# Fitting a nanobody to a loop of a DUF6398 protein

The surface this nanobody covers is mostly one long, proline-rich loop, bordered by a few helical residues. It belongs to a DUF6398 domain-containing protein from Planctomycetota.

Target sequence: MNATTPEFETDCRLHLDRFFAAHPDATMEKRAHKALRLLRASEKPIKGKAEGWAAGIVYAVGTYDRPPVGVPNVLNSEFEKLMGVSMGTARNRAAAVREFMTL

Starting nanobody: EVQLLESGGGEVQPGGSLRLSCAASGFTFSSYWMSWYRQAPGKQREWVSTIGDDGIPYYAESVKGRFTISRDNAKNTLYLQMSSLRAEDTAVYYCAKLKDDDGSGYSEELYYWGQGTLVTVKP

This is the structural model for those sequences.
Amino acid sequence: MNATTPEFETDCRLHLDRFFAAHPDATMEKRAHKALRLLRASEKPIKGKAEGWAAGIVYAVGTYDRPPVGVPNVLNSEFEKLMGVSMGTARNRAAAVREFMTL
Amino acid sequence: EVQLLESGGGEVQPGGSLRLSCAASGFTFSSYWMSWYRQAPGKQREWVSTIGDDGIPYYAESVKGRFTISRDNAKNTLYLQMSSLRAEDTAVYYCAKLKDDDGSGYSEELYYWGQGTLVTVKP
């Protein structure tokens, strides 16, 4: 699945929506959707599952210019459970997301 | 008992350099993420830099490119190399250790803190 397919974008958005339904934050949610648009506009092939990339997006926007210990107001164990990925996976994807973002 | 002891602070001219150290004891240093924070007079404590147990560093935007965090696990010591110092870098610098791995915030309750070391950059 590549980053320009409607299925990937739809799947990522569903995971983002699930996260923000559980942990409302309008500012982070706006930034997360921007990050998804930038990831989609990337010319590089996107490998991996939508939940890993959604977790990476949430982690990247949540830790921007902040201590990178975890997403604000969300326990790391709860983040892993909700997103279905490890913190390590989320951090690896977030590093790639930050390369696409103008931070 | 967790103990964190900062050193290396002092007075320096703008554009100068300092290296801060934090001697750690009472826990398995190599297993924990370590951070530097700072607090200027009359201001809230602010995050400066963090280094993971994997050695990957992270920086606040205000210090990126000027400060370098590092760790020496054999000596249980955290470092902050500061260069291109500015007047706004004047603060007490604190070493910090997260209380557990299930952190979620930027709250003082989530960290053990050192006593701090004063860095003064002359105007």

All structures and binding effects here are computed, so experiments might show something different. Numbering is sequential along each chain, with no antibody scheme.

Initially, the binder's Trp33 (CDR1), Trp47 (framework), Thr50 and Tyr58 (both CDR2) surround target Pro68, while framework Glu61 meets target Tyr64 and Asp65. CDR3 reaches along the loop to target Asn76 and Ser77.

## Round 1

Binding is examined for the Asp102→Asn and Tyr106→His variant, and the prediction is a gain over the starting design. Asn102 keeps aspartate's hydrogen bonds to target Asn76 and Ser77 without the charge. His106 still lies against target Arg66, Pro67 and Pro72, but bonds to the backbone at Gly70 instead of Gly62. Either swap could be responsible, and both carry forward.

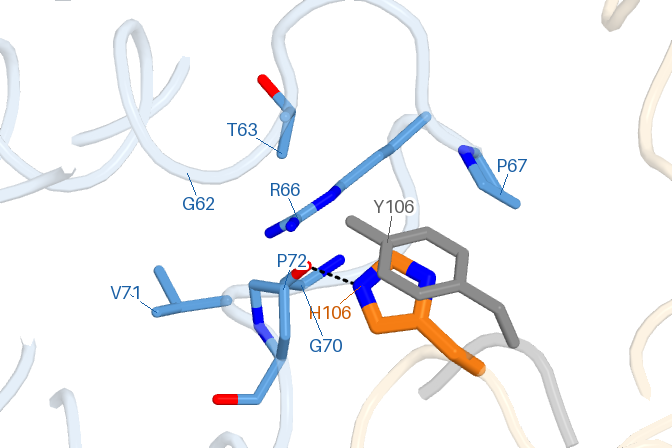
Tyr106→His, old side chain gray and new orange, with target residues including Gly62, Arg66, Gly70 and Pro72 in blue. Dashes in these pictures mark polar contacts in a single prediction; the text follows the consensus of the predictions, so the two can differ.

## Round 2

As a variant of the running best, Trp33→Val with Tyr111→Met is predicted to bind far more weakly. No reliable pose emerges. Trp33 rests on target Pro68 and Arg91, whereas Tyr111 only grazes the loop. Valine may be too short to replace tryptophan, though neither swap is tested alone.

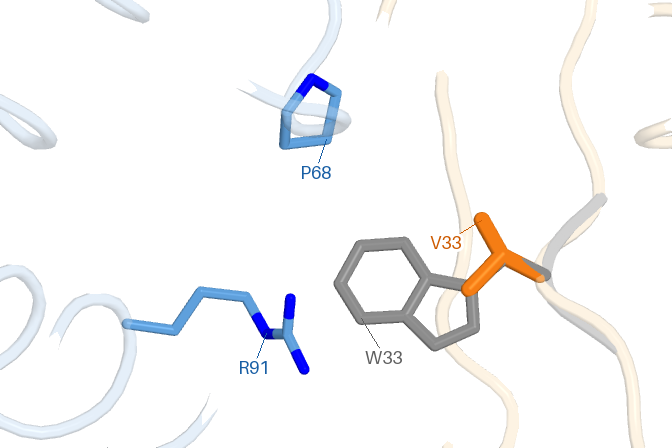
Trp33→Val, laid onto the earlier pose beside target Pro68 and Arg91.

## Round 3

Between the running best and the Trp33→Phe, Gly103→Ser variant, the better predicted binder is the variant. Phe33 keeps target Arg91 and trades Pro68 for Val69, a natural partner for a nonpolar ring. Ser103 makes a backbone hydrogen bond to target Asn76, which glycine only brushed, and binder Ser104 settles against target Gly70. Both swaps stay.

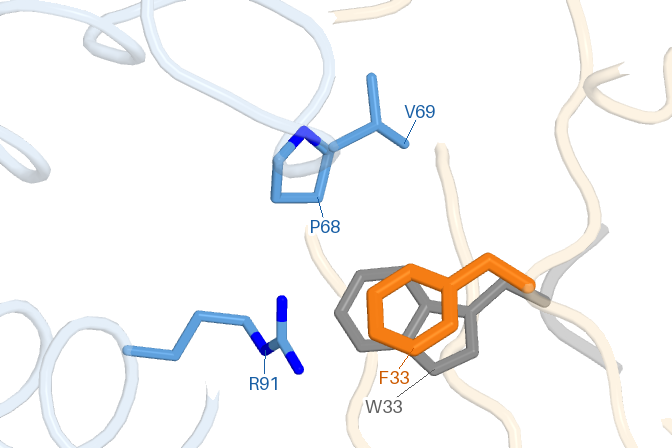
Trp33→Phe with target Pro68, Val69 and Arg91.

## Round 4

With Tyr58→Ser and Asp101→Gln, the binder is expected to bind less tightly. Ser58 still touches target Pro68, and Gln101 retains the backbone hydrogen bond to target Asn76. The contacts don't explain the loss, although serine offers proline less surface than an aromatic ring does.

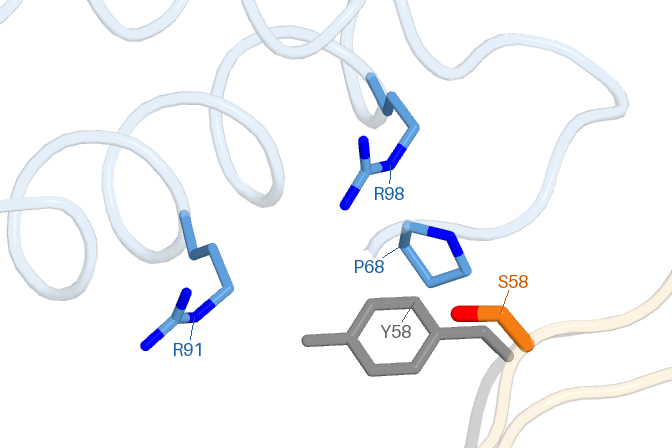
Tyr58→Ser with target Pro68, Arg91 and Arg98.

## Round 5

For Tyr58→Ser with Leu98→Val, the computed result is a large loss relative to the running best. The variant cannot be placed with confidence. Shortening the side chains that cover target Pro68 and Val69 may remove too much packing at once.

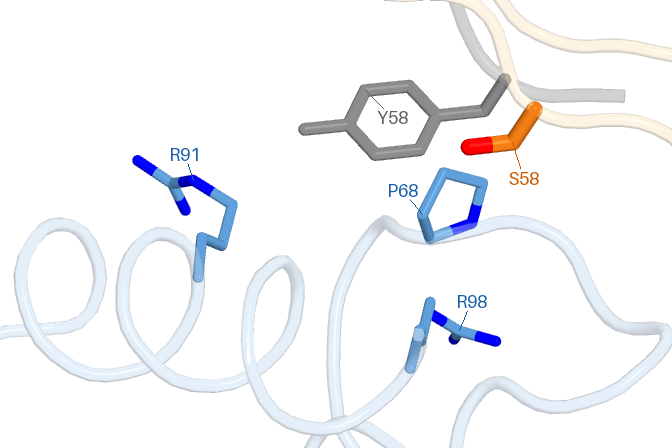
Tyr58→Ser near target Pro68, Arg91 and Arg98.

## Round 6

The Thr50→Phe and His106→Trp variant is modelled as a much weaker binder. Thr50 sits against target Pro68, and His106 fits beside target Arg66 and Pro72 while bonding to Gly70. Both replacements are bulkier, so crowding may be why no convincing pose appears.

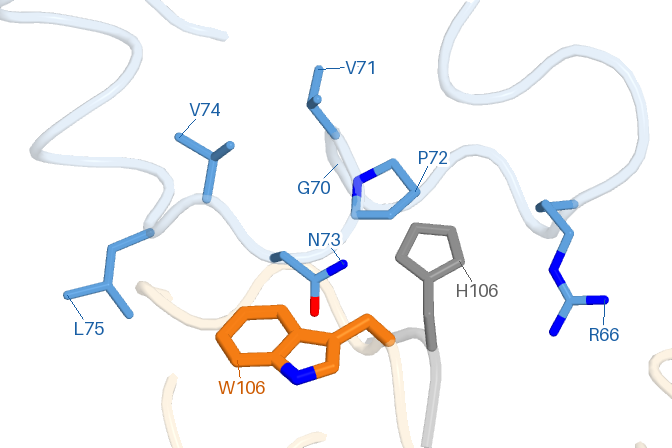
His106→Trp with target Arg66 and Gly70 through Leu75.

## Round 7

Of the running best and the Tyr58→Ile, Asp101→Tyr variant, the better predicted binder is the running best, by far. The variant's placement is uncertain. It removes a ring from target Pro68 and adds one where a small acidic residue bonds through backbone to target Asn76. Either change might disturb the fit.

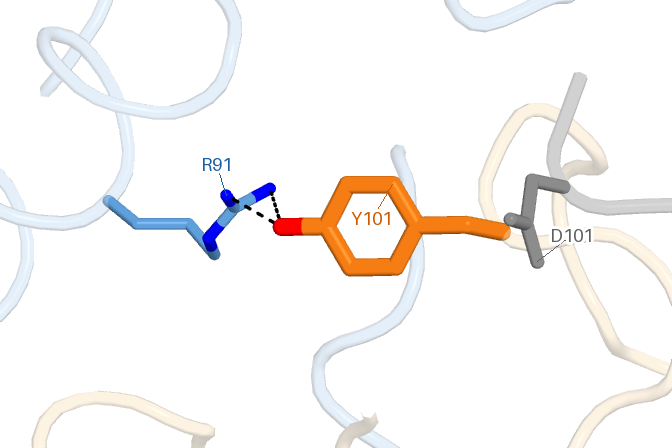
Asp101→Tyr with target Arg91.

## Round 8

With Phe33→His and Tyr111→Phe, the binder is expected to bind much less tightly. There is no dependable pose to inspect. Polar histidine may suit target Val69 and Arg91 less well than phenylalanine, but Tyr111's lost hydroxyl could also matter, despite that residue's marginal contact.

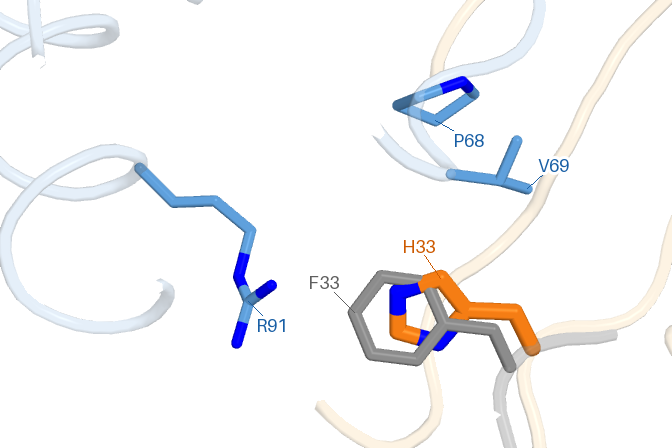
Phe33→His with target Pro68, Val69 and Arg91.

## Round 9

For Asn102→Ser with Ser103→Gly, predicted binding falls far below the running best. By now Asn102 leans on target Leu75 and hydrogen-bonds to Asn76 and Ser77; Ser102 keeps only the backbone-to-backbone bond with Asn76. Gly103 loses its own bond to that residue. Binder Phe33 also parts from target Arg91, and binder Ser104 from target Gly70, suggesting that this stretch of CDR3 steadies the wider interface.

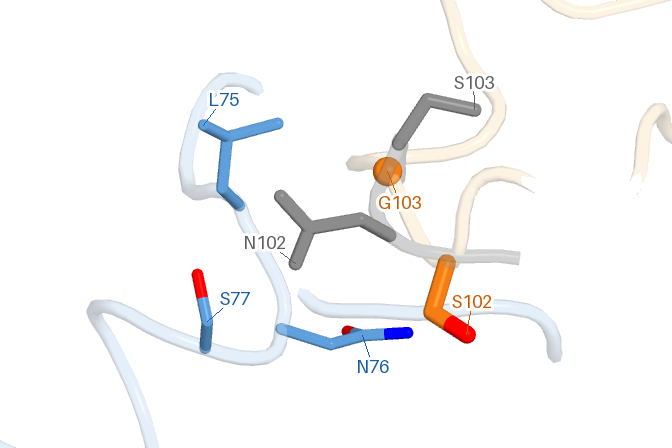
Asn102→Ser and Ser103→Gly with target Leu75, Asn76 and Ser77.

## Round 10

As a variant of the running best, Phe33→Leu with Ser104→Glu is a weaker predicted binder. Leu33 loses target Arg91 and merely skims Pro68 and Val69. Glu104 extends beyond target Gly70 to Pro72, Asn73 and Val74. That wider reach may fail to offset the missing ring, or may carry its own cost.

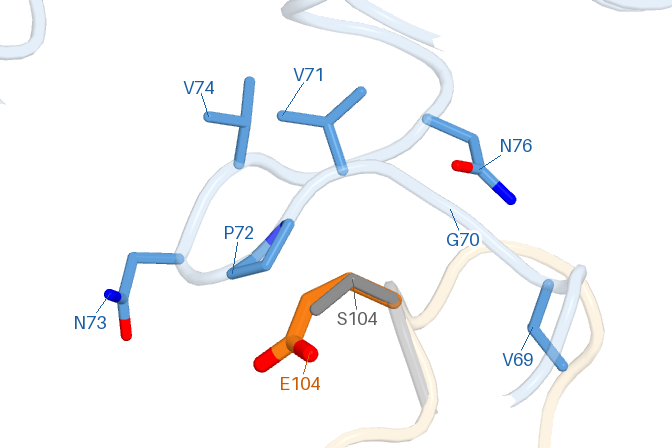
Ser104→Glu with target Val69 through Val74, and Asn76.

## Round 11

Between the running best and the Asn102→Asp, His106→Tyr variant, the predictions favor the running best. This reversal supports round 1. Asp102 loses target Leu75 and the backbone-to-backbone bond with Asn76. Tyr106 keeps histidine's contacts and adds target Pro67. Since tyrosine also bonds to target Gly70 here, that bond alone is unlikely to explain the earlier gain.

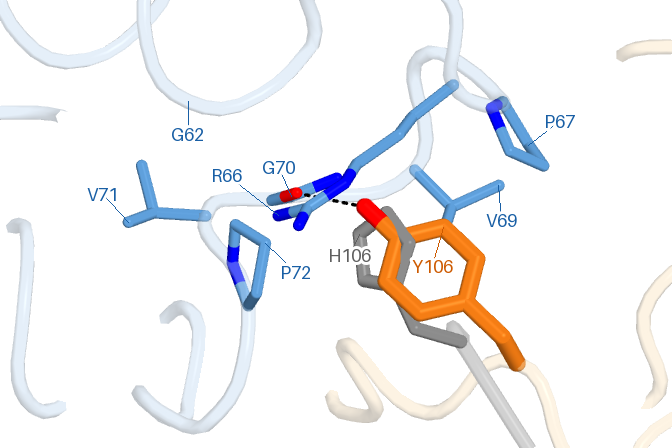
His106→Tyr with target residues including Arg66, Pro67, Gly70 and Pro72.

## Round 12

With Tyr58→Thr and Asn102→Ile, the binder is expected to bind far less tightly. No trustworthy pose results. Isoleucine's side chain cannot reproduce asparagine's hydrogen bonds to target Asn76 and Ser77, and threonine has no ring for target Pro68. Both plausibly contribute.

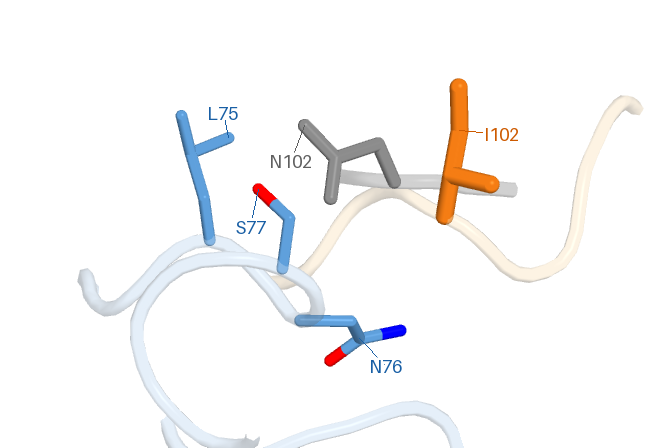
Asn102→Ile with target Leu75, Asn76 and Ser77.

## Round 13

For Leu98→Val with Leu110→Gln, the computed result is a gain over the running best. Val98 keeps leucine's contact with target Val69, while binder position 110 has no lasting contact before or after. New hydrogen bonds join binder Ser104 and His106 to the target backbone at Gly70 and Pro67, respectively, so CDR3 may be settling differently. Val98, also present in round 5, is thus tolerated alongside Tyr58 and Gln110. Both swaps carry forward.

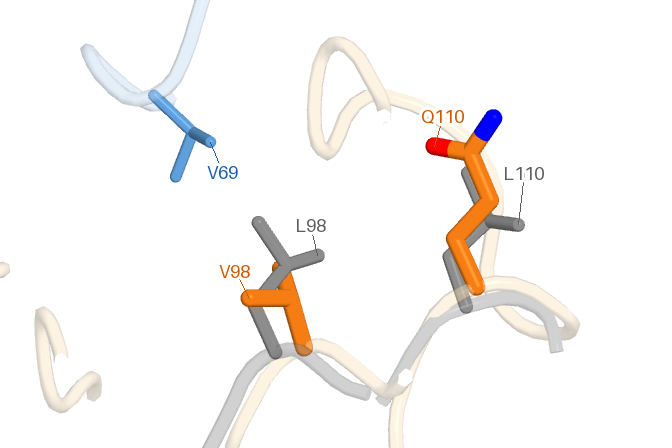
Leu98→Val and Leu110→Gln with target Val69.

## Round 14

The Ser104→Arg and His106→Tyr variant is modelled as a much weaker binder. Arg104 gives up serine's hold on target Gly70 and lands near target Arg91, where the positive charges probably repel. Tyr106 loses histidine's contacts and only grazes target Val69. Binder Phe33 and Val98 lose packing too, suggesting a broad shift.

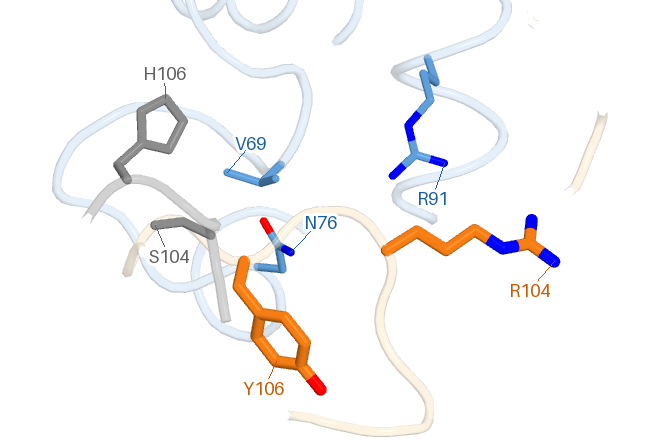
His106→Tyr and Ser104→Arg, with the old binder laid onto the new pose, near target Val69, Asn76 and Arg91.

## Round 15

Of the running best and the Asn102→Tyr, Ser103→Arg variant, the running best is the far better predicted binder. The variant finds no clear position. Its long side chains may not fit where the compact originals hydrogen-bond around target Asn76.

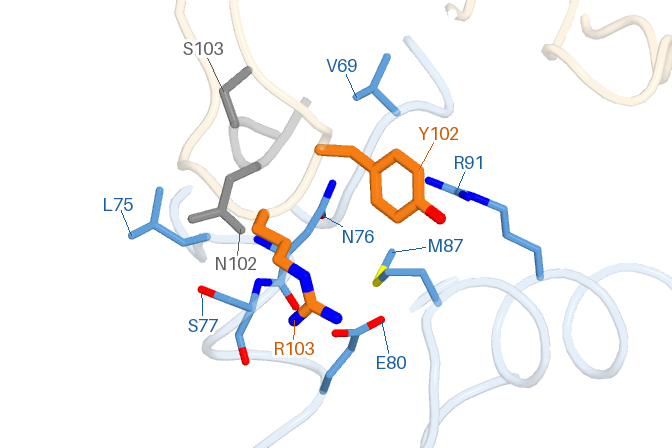
Asn102→Tyr and Ser103→Arg, laid onto the earlier pose, with target residues including Leu75, Asn76, Ser77 and Arg91.

## Round 16

With Phe33→Trp and Tyr58→Ile, the binder is expected to bind much less tightly. Its pose is unresolved. Phe33 now covers target Pro68, Val69 and Arg91, with Tyr58 also on Pro68. The starting design accommodates Trp33, which casts suspicion on Ile58, though tryptophan may no longer fit either.

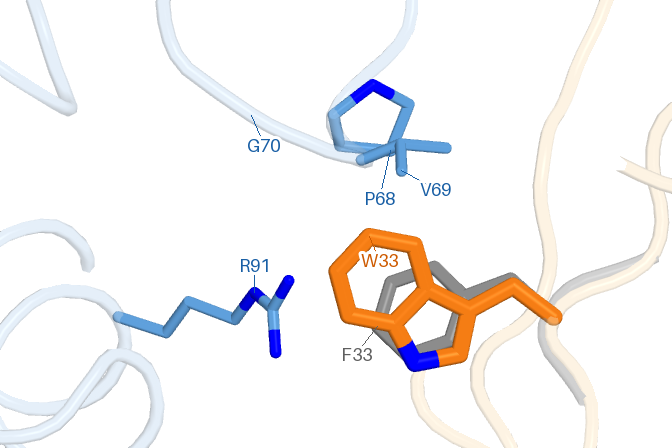
Phe33→Trp, laid onto the earlier pose, with target Pro68, Val69, Gly70 and Arg91.

## The best design

The round 13 design is the overall best, with a confidently modelled interface and far stronger predicted binding than the start. It carries Trp33→Phe, Leu98→Val, Asp102→Asn, Gly103→Ser, Tyr106→His and Leu110→Gln.

Final sequence: EVQLLESGGGEVQPGGSLRLSCAASGFTFSSYFMSWYRQAPGKQREWVSTIGDDGIPYYAESVKGRFTISRDNAKNTLYLQMSSLRAEDTAVYYCAKVKDDNSSGHSEEQYYWGQGTLVTVKP

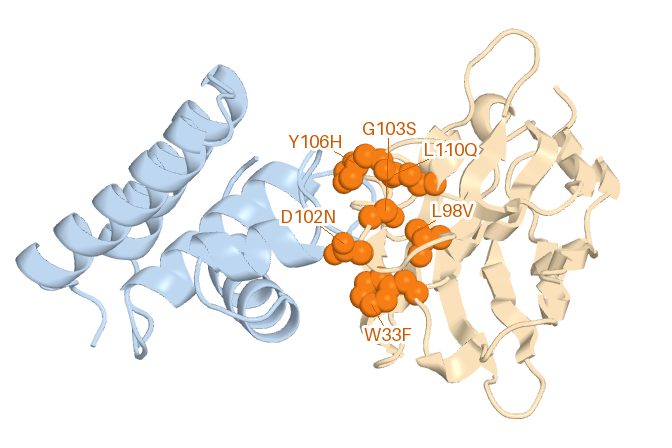
The final complex, target pale blue and binder pale orange, with side chains that differ from the start as orange spheres.

## What this target wants

The predictions favor nonpolar packing around target Pro68 and Val69: phenylalanine at binder position 33, tyrosine at 58 and an aliphatic residue at 98, best as valine paired with Gln110. Binder Trp47, Thr50 and Glu61 complete this side, though Trp47 and Glu61 are never varied.

Along CDR3, they favor compact polar residues that hydrogen-bond to the target, largely through its backbone. Binder Asp101, Asn102 and Ser103 gather around target Asn76 and Ser77, Ser104 meets target Gly70, and His106 bridges target Pro67 and Gly70.

They disfavor variants that remove the ring at binder position 33 or 58, put histidine at 33, shrink 102 and 103 together, add bulk at 50, 101–104 or 106, or bring positive charge near target Arg91. Because the swaps come in pairs, each single-position preference remains an inference.